Nanobody mutations against an HD domain-containing protein

Target, an HD domain-containing protein (possibly one domain of it): MKAASIRRIKGPTILLGSGTYYDFEDPESSQITIEDIAYGLAYTARFAGQTFSPHLNRRVMYVVAEHCVRGSWAAEASGRPDLALQFLMHETGEPVCGDMTGPLKSLCPEYKTIEKRCEAANAARFGIVFTDPTELKLIDLRMLATERRDLMRWGGEEWDWVKGAEPYDFKIIPWGPDEAAERFLTRYWELTANA

Starting nanobody: EVQLVESGGGLVQPGGSLRLSCAASDYTPSDFDFGWYRQAPGKGREFVAAIMNFNTTAYADSVKGRFTISRDNSKNTVYLQMNSLRAEDTAVYYCAAALSNSPKFDYWGQGTQVTVSS

Co-folded model of the target and the binder:
Amino acid sequence: MKAASIRRIKGPTILLGSGTYYDFEDPESSQITIEDIAYGLAYTARFAGQTFSPHLNRRVMYVVAEHCVRGSWAAEASGRPDLALQFLMHETGEPVCGDMTGPLKSLCPEYKTIEKRCEAANAARFGIVFTDPTELKLIDLRMLATERRDLMRWGGEEWDWVKGAEPYDFKIIPWGPDEAAERFLTRYWELTANA
Amino acid sequence: EVQLVESGGGLVQPGGSLRLSCAASDYTPSDFDFGWYRQAPGKGREFVAAIMNFNTTAYADSVKGRFTISRDNSKNTVYLQMNSLRAEDTAVYYCAAALSNSPKFDYWGQGTQVTVSS
Repeated sequence: MKAASIRRIKGPTILLGSGTYYDFEDPESSQITIEDIAYGLAYTARFAGQTFSPHLNRRVMYVVAEHCVRGSWAAEASGRPDLALQFLMHETGEPVCGDMTGPLKSLCPEYKTIEKRCEAANAARFGIVFTDPTELKLIDLRMLATERRDLMRWGGEEWDWVKGAEPYDFKIIPWGPDEAAERFLTRYWELTANA
Repeated sequence: EVQLVESGGGLVQPGGSLRLSCAASDYTPSDFDFGWYRQAPGKGREFVAAIMNFNTTAYADSVKGRFTISRDNSKNTVYLQMNSLRAEDTAVYYCAAALSNSPKFDYWGQGTQVTVSS
């Protein structure tokens, strides 16, 4: 009996939880699933894992999927339900690239270029078109102001890049990663119901 | 092309149970996610439950804990077990299928009526 043929995997690829390979040199042909997106975002901590809840008075884990779900709710609540799915799906590069903090990313232009290509390819796979980038950015900045209030030992000092963004009224008590994945998938399927 | 046929709808008393089936054909099981949606008269279509590969599931908050979605790929069938039924569960229930890497459900069944009435 001949030994089984060894499948050769070329180039810079990773194996996704679905069992498909993702190729950073060909993200457009990579067959990432919605489940890969949801769990990738849910198992990725924001802010390099440096979050603290003043409400719980302890360190907490706050994951990208929760940010995406809460921002999708905020878009809907502010009269822009047309942006809810777009916000839910605006971090589709991170399941494969991780969540590099903004300051570090500004020092890593090659990473930033790769991340943008992956994000664009993954968004296109799911038919996501960003119809109001200015408003999506404002929602993201207001989410950041809310997260700073609820998930950091922030002393009230002004951050120039968040200036003028008012936090939302809701309070963030973080979900666990598995709950975040479930809520992301539920939200995705709710928002795609109108086919 | 995927073909979906729902069955198992009917009239049931509040608090009762019903099991919906969705027979699927002309598909590769590993490529598709399945969902149940419902539509009450005069209302928009509402997400109920979805099942993905490796039996990952998602549920609308209104049915969580009462409804269970499952699939049996050997029988090409997706099920929705509905327990503790309430009047607000009255609707036409649709089975839907989507490629796991696709933006929306492209395939829909004809629907089956569920009526919860005392």

The target site combines helical residues, including Ile34, Glu35 and much of the stretch from Glu182 to Thr192, with loop residues such as Ser18, Gln31 and Ala193. Numbering is sequential along each chain, not by an antibody scheme. Structures and outcomes alike are computed, not measured, with each effect read by comparing modelled interfaces. Each round mutates the working design, the best so far, and is judged against it.

1. What does Asn101Ser do in CDR3? Prediction: the rank is essentially unchanged, and the starting design stays. Serine keeps asparagine's hydrogen bond to target Gln31 but loses its contact with target Arg125, which therefore seems to matter little.

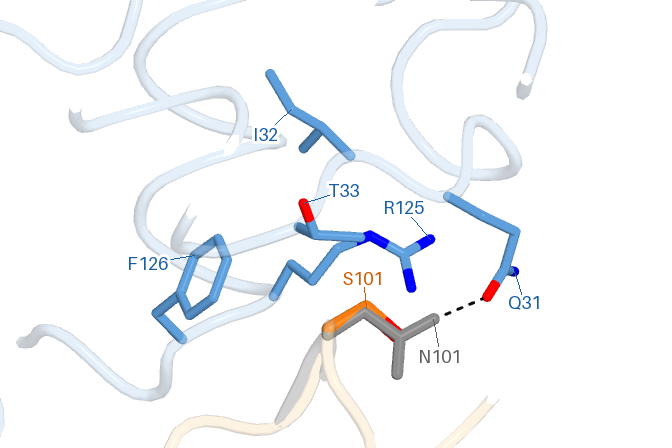
Asn101Ser near target Gln31 and Arg125, with the old side chain gray, the new one orange and target residues blue. Throughout, dashed lines are the polar contacts of just the one model drawn; the discussion ignores those that don't recur across predictions.

2. How does Phe54Lys + Phe105Tyr fare? Prediction: predicted affinity is far lower. Before, CDR2's Phe54 rests against target Ser18 and CDR3's Phe105 against target Trp189. Both replacements are more polar, but the variant has no reliable pose, so contacts cannot show which is responsible.

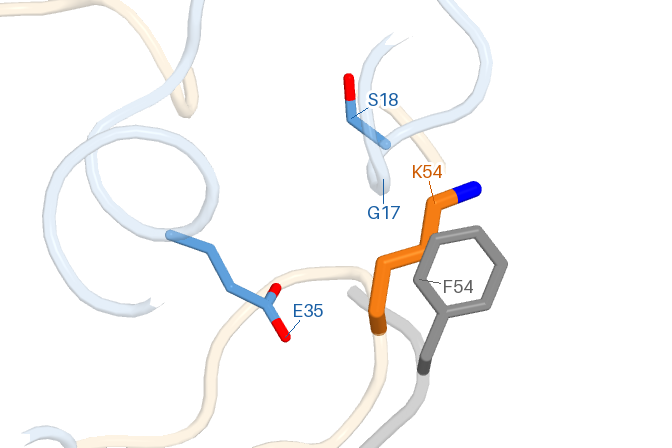
Phe54Lys beside target Gly17, Ser18 and Glu35.

3. What follows from Thr56Glu in CDR2? Prediction: the variant ranks lower. Threonine touches and hydrogen-bonds to target Glu35, whereas glutamate lies against target Tyr39, plausibly repelled by Glu35's like charge. Binder Ser100 also loses its backbone hydrogen bond to target Ile34.

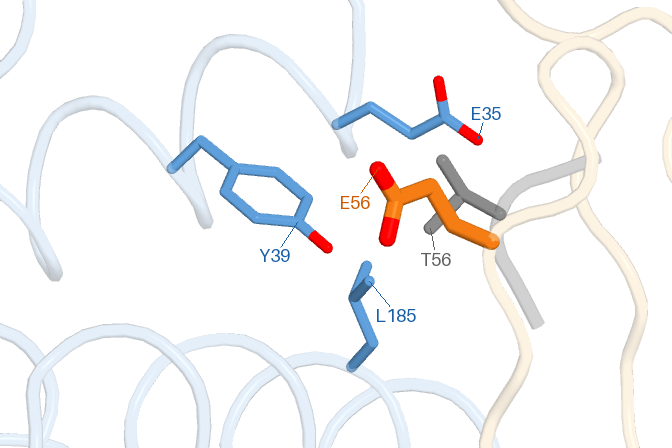
Thr56Glu with target Glu35, Tyr39 and Leu185.

4. Where does Asn53Val + Pro103Val rank? Prediction: it is inferior by the score. In CDR2, Asn53 only grazes target Glu35, and valine finds no stable partner. In CDR3, Val103 retains proline's packing on target Phe126 and Gly127 and its backbone hydrogen bond to target Tyr188. These contacts do not explain the decline.

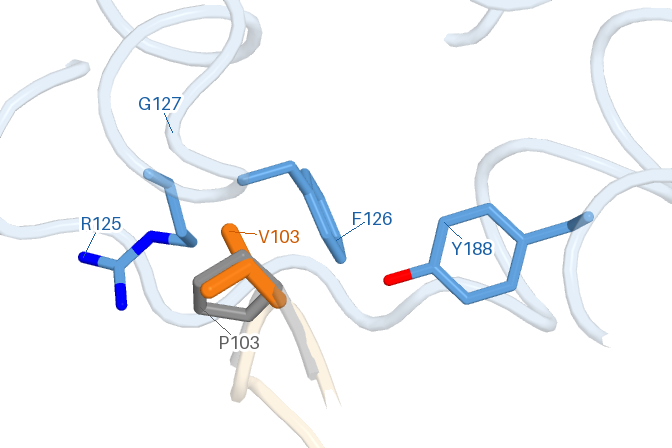
Pro103Val near target Phe126, Gly127 and Tyr188.

5. What is the effect of Met52Val in CDR2? Prediction: predicted affinity is much lower. Methionine lies against target Leu185 and Trp189, and with valine no dependable pose emerges. This single change suggests that a short, branched side chain cannot replace methionine's flexible reach across that hydrophobic surface.

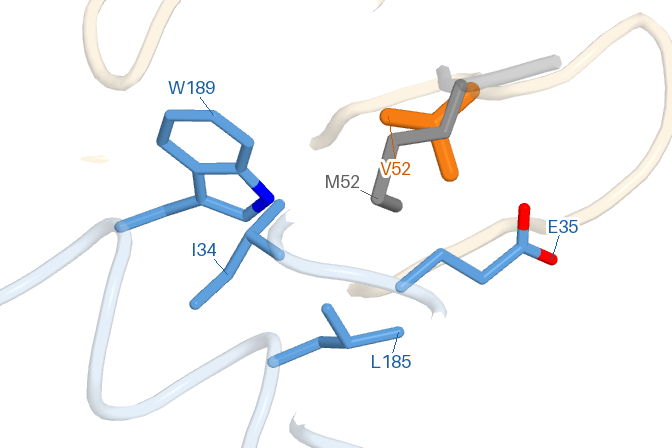
Met52Val facing target Leu185 and Trp189.

6. What about Met52Phe + Phe54Asn, both in CDR2? Prediction: the pair ranks far lower. The original residues cover target Leu185, Trp189 and Ser18, while the variant cannot be placed with confidence. A rigid ring may fit poorly where methionine can bend, although Asn54 could also be responsible.

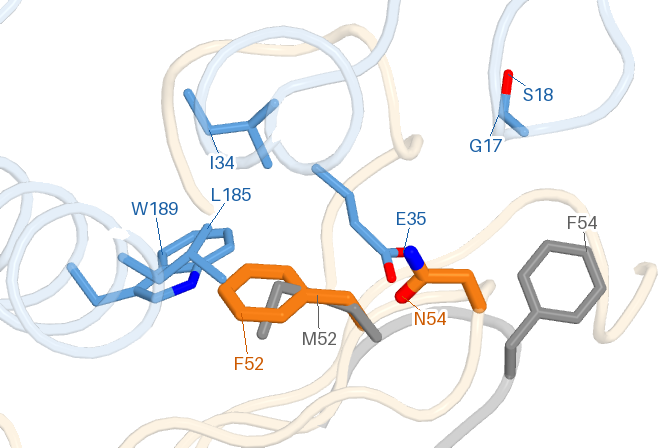
Met52Phe + Phe54Asn laid onto the earlier design's pose, near target Ser18, Glu35, Leu185 and Trp189.

7. How does Asn53Arg + Phe54Ser compare? Prediction: it is superior by the score and becomes the working design. Where Asn53 hardly meets the target, arginine reaches the backbone of target Ser18 with a hydrogen bond. Ser54 trades phenylalanine's packing on Ser18 for a hydrogen bond to target Glu35, and framework Arg45 gains one to target Asn194. Hydrogen-bond donors appear to suit this polar patch, though neither mutation is tested alone.

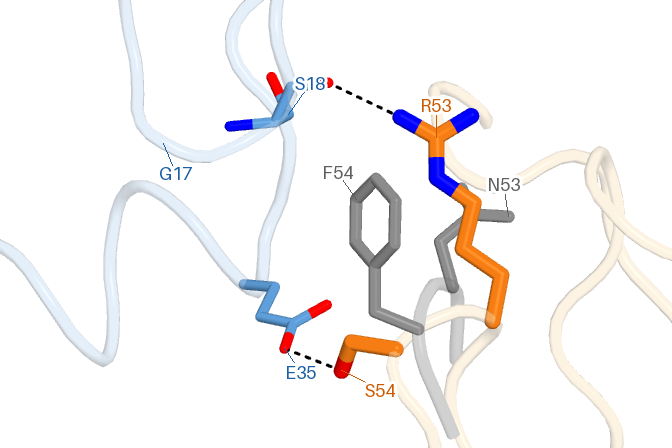
Asn53Arg + Phe54Ser beside target Gly17, Ser18 and Glu35.

8. What happens with Ser54Tyr? Prediction: predicted affinity is lower. Tyrosine leans on target Ser18, as phenylalanine did, and gives up serine's hydrogen bond to target Glu35. A small hydroxyl side chain seems more useful here than a ring.

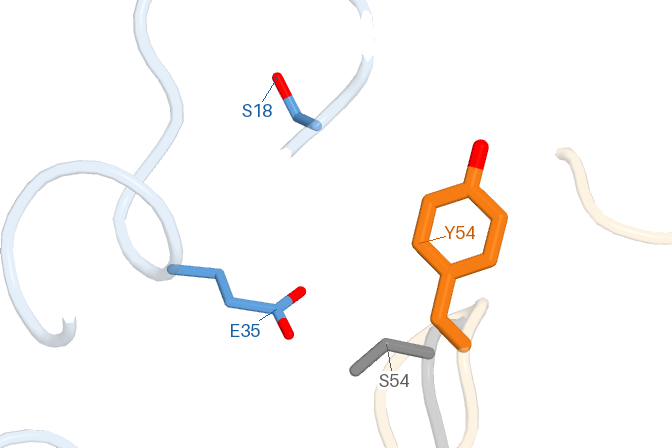
Ser54Tyr with target Ser18 and Glu35.

9. What does Arg53Glu + Asn101His bring? Prediction: the design ranks lower. Glutamate loses arginine's hydrogen bond to target Ser18 and puts a negative charge in the neighbourhood of target Glu35. At binder position 101, a backbone hydrogen bond to target Arg125 replaces the bond to target Gln31. Either change could account for the drop.

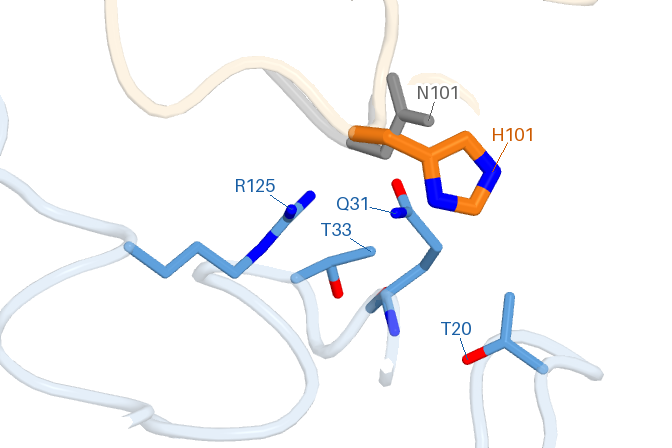
Asn101His near target Gln31, Thr33 and Arg125.

10. How does Ala58Ile + Pro103Ala perform? Prediction: predicted affinity is higher, and both mutations enter the working design. In CDR2, Ala58 touches target Leu185 and Thr186, while the larger isoleucine spans Leu185 and Trp189. Ala103 keeps proline's contact with target Phe126 but lacks its backbone bond to target Tyr188 in this model. Binder Asp33 and Tyr37 also gain packing on Trp189. Fuller coverage of the tryptophan may explain the gain, but credit cannot be divided.

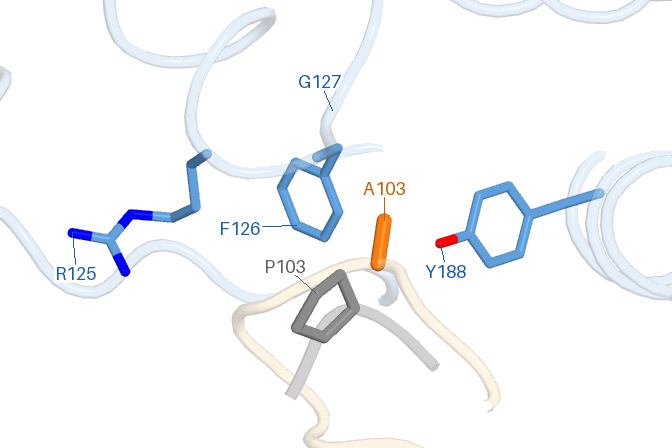
Pro103Ala near target Phe126, Gly127 and Tyr188.

11. What comes of Gly35Phe + Ala50Val? Prediction: the variant is greatly inferior by the score. CDR1's Gly35 barely reaches target Trp189, and CDR2's Ala50 already rests on it. Both larger replacements touch the ring, but binder Asp33 and Tyr37 no longer pack on it, and framework Phe47 loses target Glu190. The added bulk probably crowds the space around the tryptophan.

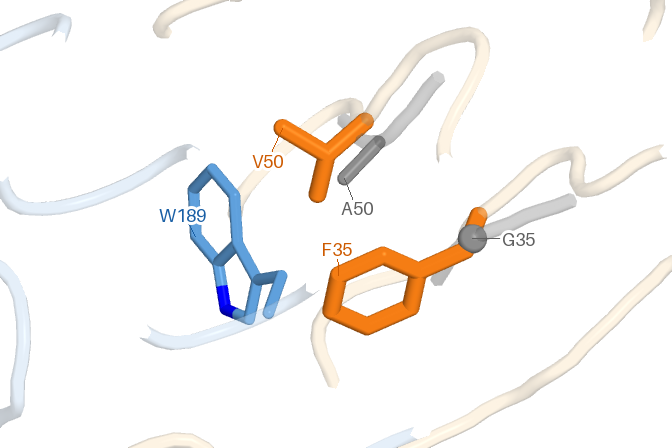
Gly35Phe + Ala50Val around target Trp189.

12. What does Ala98Arg do in CDR3? Prediction: the design ranks far higher, and Arg98 is carried forward. Alanine has no lasting target contact, whereas arginine lies along target Tyr188 and Trp189 and hydrogen-bonds to target Thr192. Binder Ala103 shifts from target Phe126 to Tyr188. Arginine likely suits this spot because its long chain can cover aromatic rings while its charged tip donates hydrogen bonds.

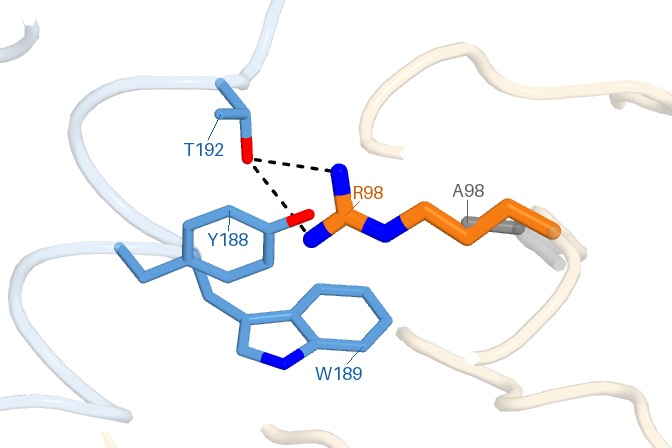
Ala98Arg with target Tyr188, Trp189 and Thr192.

13. Where does Phe34Leu + Gly35Leu in CDR1 stand? Prediction: predicted affinity is lower. Both original residues only brush target Trp189. Leu34 has no stable target contact, and Leu35 packs on the ring, but binder Phe105 loses Trp189 and binder Arg98 and Ala103 lose their packing on target Tyr188. As in round 11, bulk at position 35 may displace more useful neighbours.

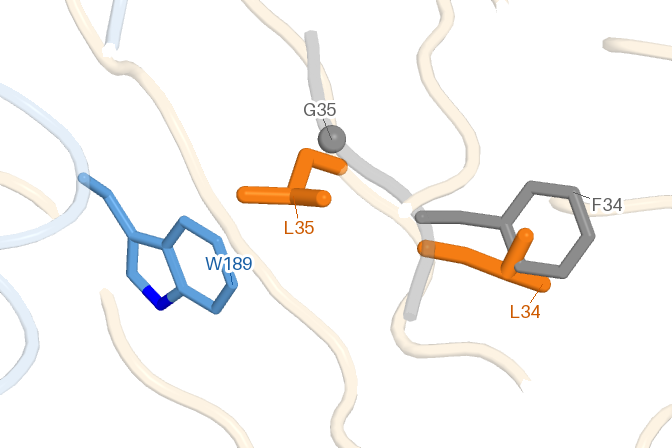
Phe34Leu + Gly35Leu beside target Trp189.

14. What is the result of Arg53Tyr + Ser54Arg? Prediction: the pair ranks much lower. By now Arg53 only skims target Ser18, while Ser54 still hydrogen-bonds to target Glu35. Neither replacement holds a contact, and packing on target Tyr188 by binder Arg98 and Ala103 disappears. Arg54 forms no salt bridge with Glu35, suggesting that opposite charge is insufficient without the right geometry.

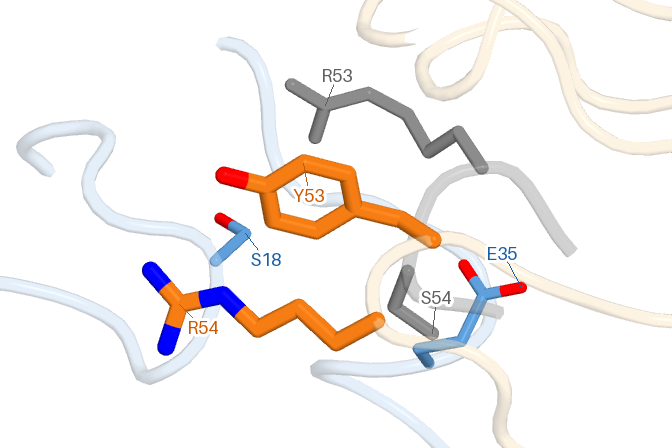
Arg53Tyr + Ser54Arg near target Ser18 and Glu35.

15. How does Met52Gly + Arg98Thr turn out? Prediction: it is far inferior by the score, with no trustworthy pose. In the working design, Met52 touches target Glu35 and Trp189, and Arg98 engages target Tyr188, Trp189 and Thr192. Shortening both presumably strips away too much support around the tryptophan.

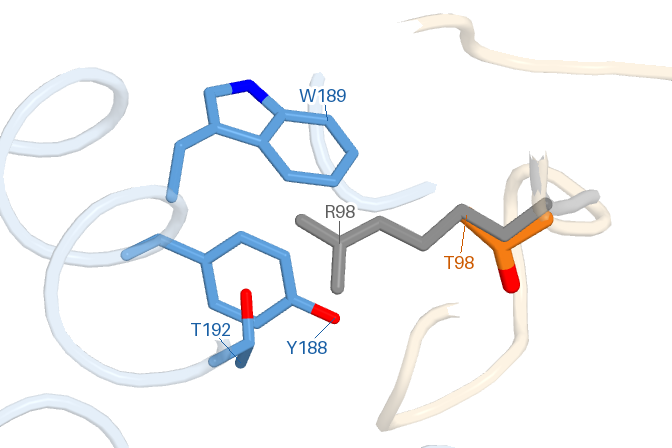
Arg98Thr facing target Tyr188, Trp189 and Thr192.

16. What does Arg98Leu + Ala103Phe change? Prediction: predicted affinity is far lower. Leucine preserves arginine's packing on target Tyr188 and Trp189 but cannot hydrogen-bond to target Thr192. Phe103 reaches target Leu85, Phe126, Gly127 and Ala195, while losing alanine's packing and backbone bond, by now restored, with Tyr188. The new hydrophobic contacts apparently do not make up for the losses, though the two effects are not separated.

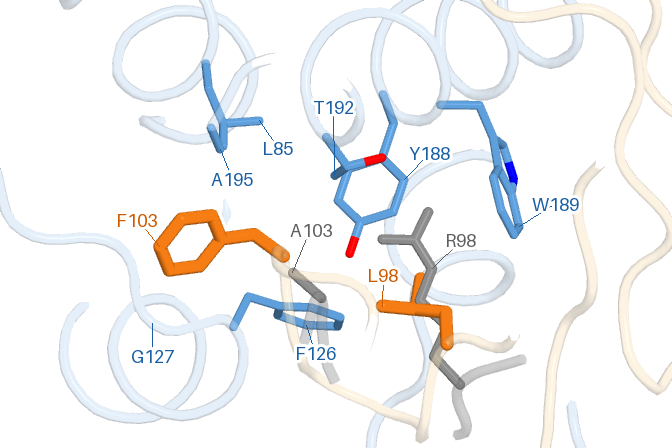
Arg98Leu + Ala103Phe among target Leu85, Phe126, Tyr188, Trp189, Thr192 and Ala195.

The best design overall comes from round 12 and carries Asn53Arg + Phe54Ser + Ala58Ile + Ala98Arg + Pro103Ala. It ranks far higher than the start, and its interface is predicted with confidence.

Final nanobody: EVQLVESGGGLVQPGGSLRLSCAASDYTPSDFDFGWYRQAPGKGREFVAAIMRSNTTIYADSVKGRFTISRDNSKNTVYLQMNSLRAEDTAVYYCAARLSNSAKFDYWGQGTQVTVSS

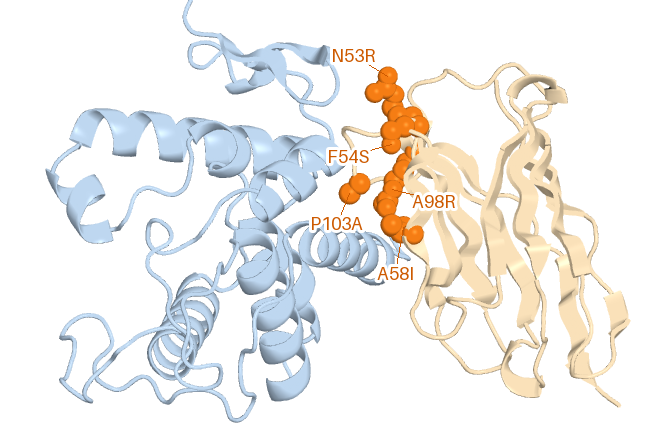
The whole final complex, target pale blue and binder pale orange, with side chains that differ from the start as orange spheres.

What does this target want from a binder? The predictions favor enclosing target Trp189 with binder Asp33, Tyr37, Phe47, Ala50, Met52, Ile58, Arg98 and Phe105. The clearest single-mutation evidence supports flexible methionine at 52 and arginine at 98, which combines aromatic packing with a hydrogen bond to target Thr192. Isoleucine at 58, alanine at 103 and arginine at 53 are supported only as parts of pairs.

Around that core, the predictions favor small hydroxyl side chains at binder positions 54 and 56 for target Glu35, and asparagine or serine at 101 for target Gln31. The final model also retains CDR3 backbone bonds to target Ile34 and Tyr188, and a salt bridge from framework Lys64 to target Glu182. The predictions disfavor acidic side chains near Glu35, large ones at 54 and shortening Met52. Less certainly, since these changes come only in pairs, they advise against bulk at 35, 50 or 103 and against losing arginine's polar tip at 98.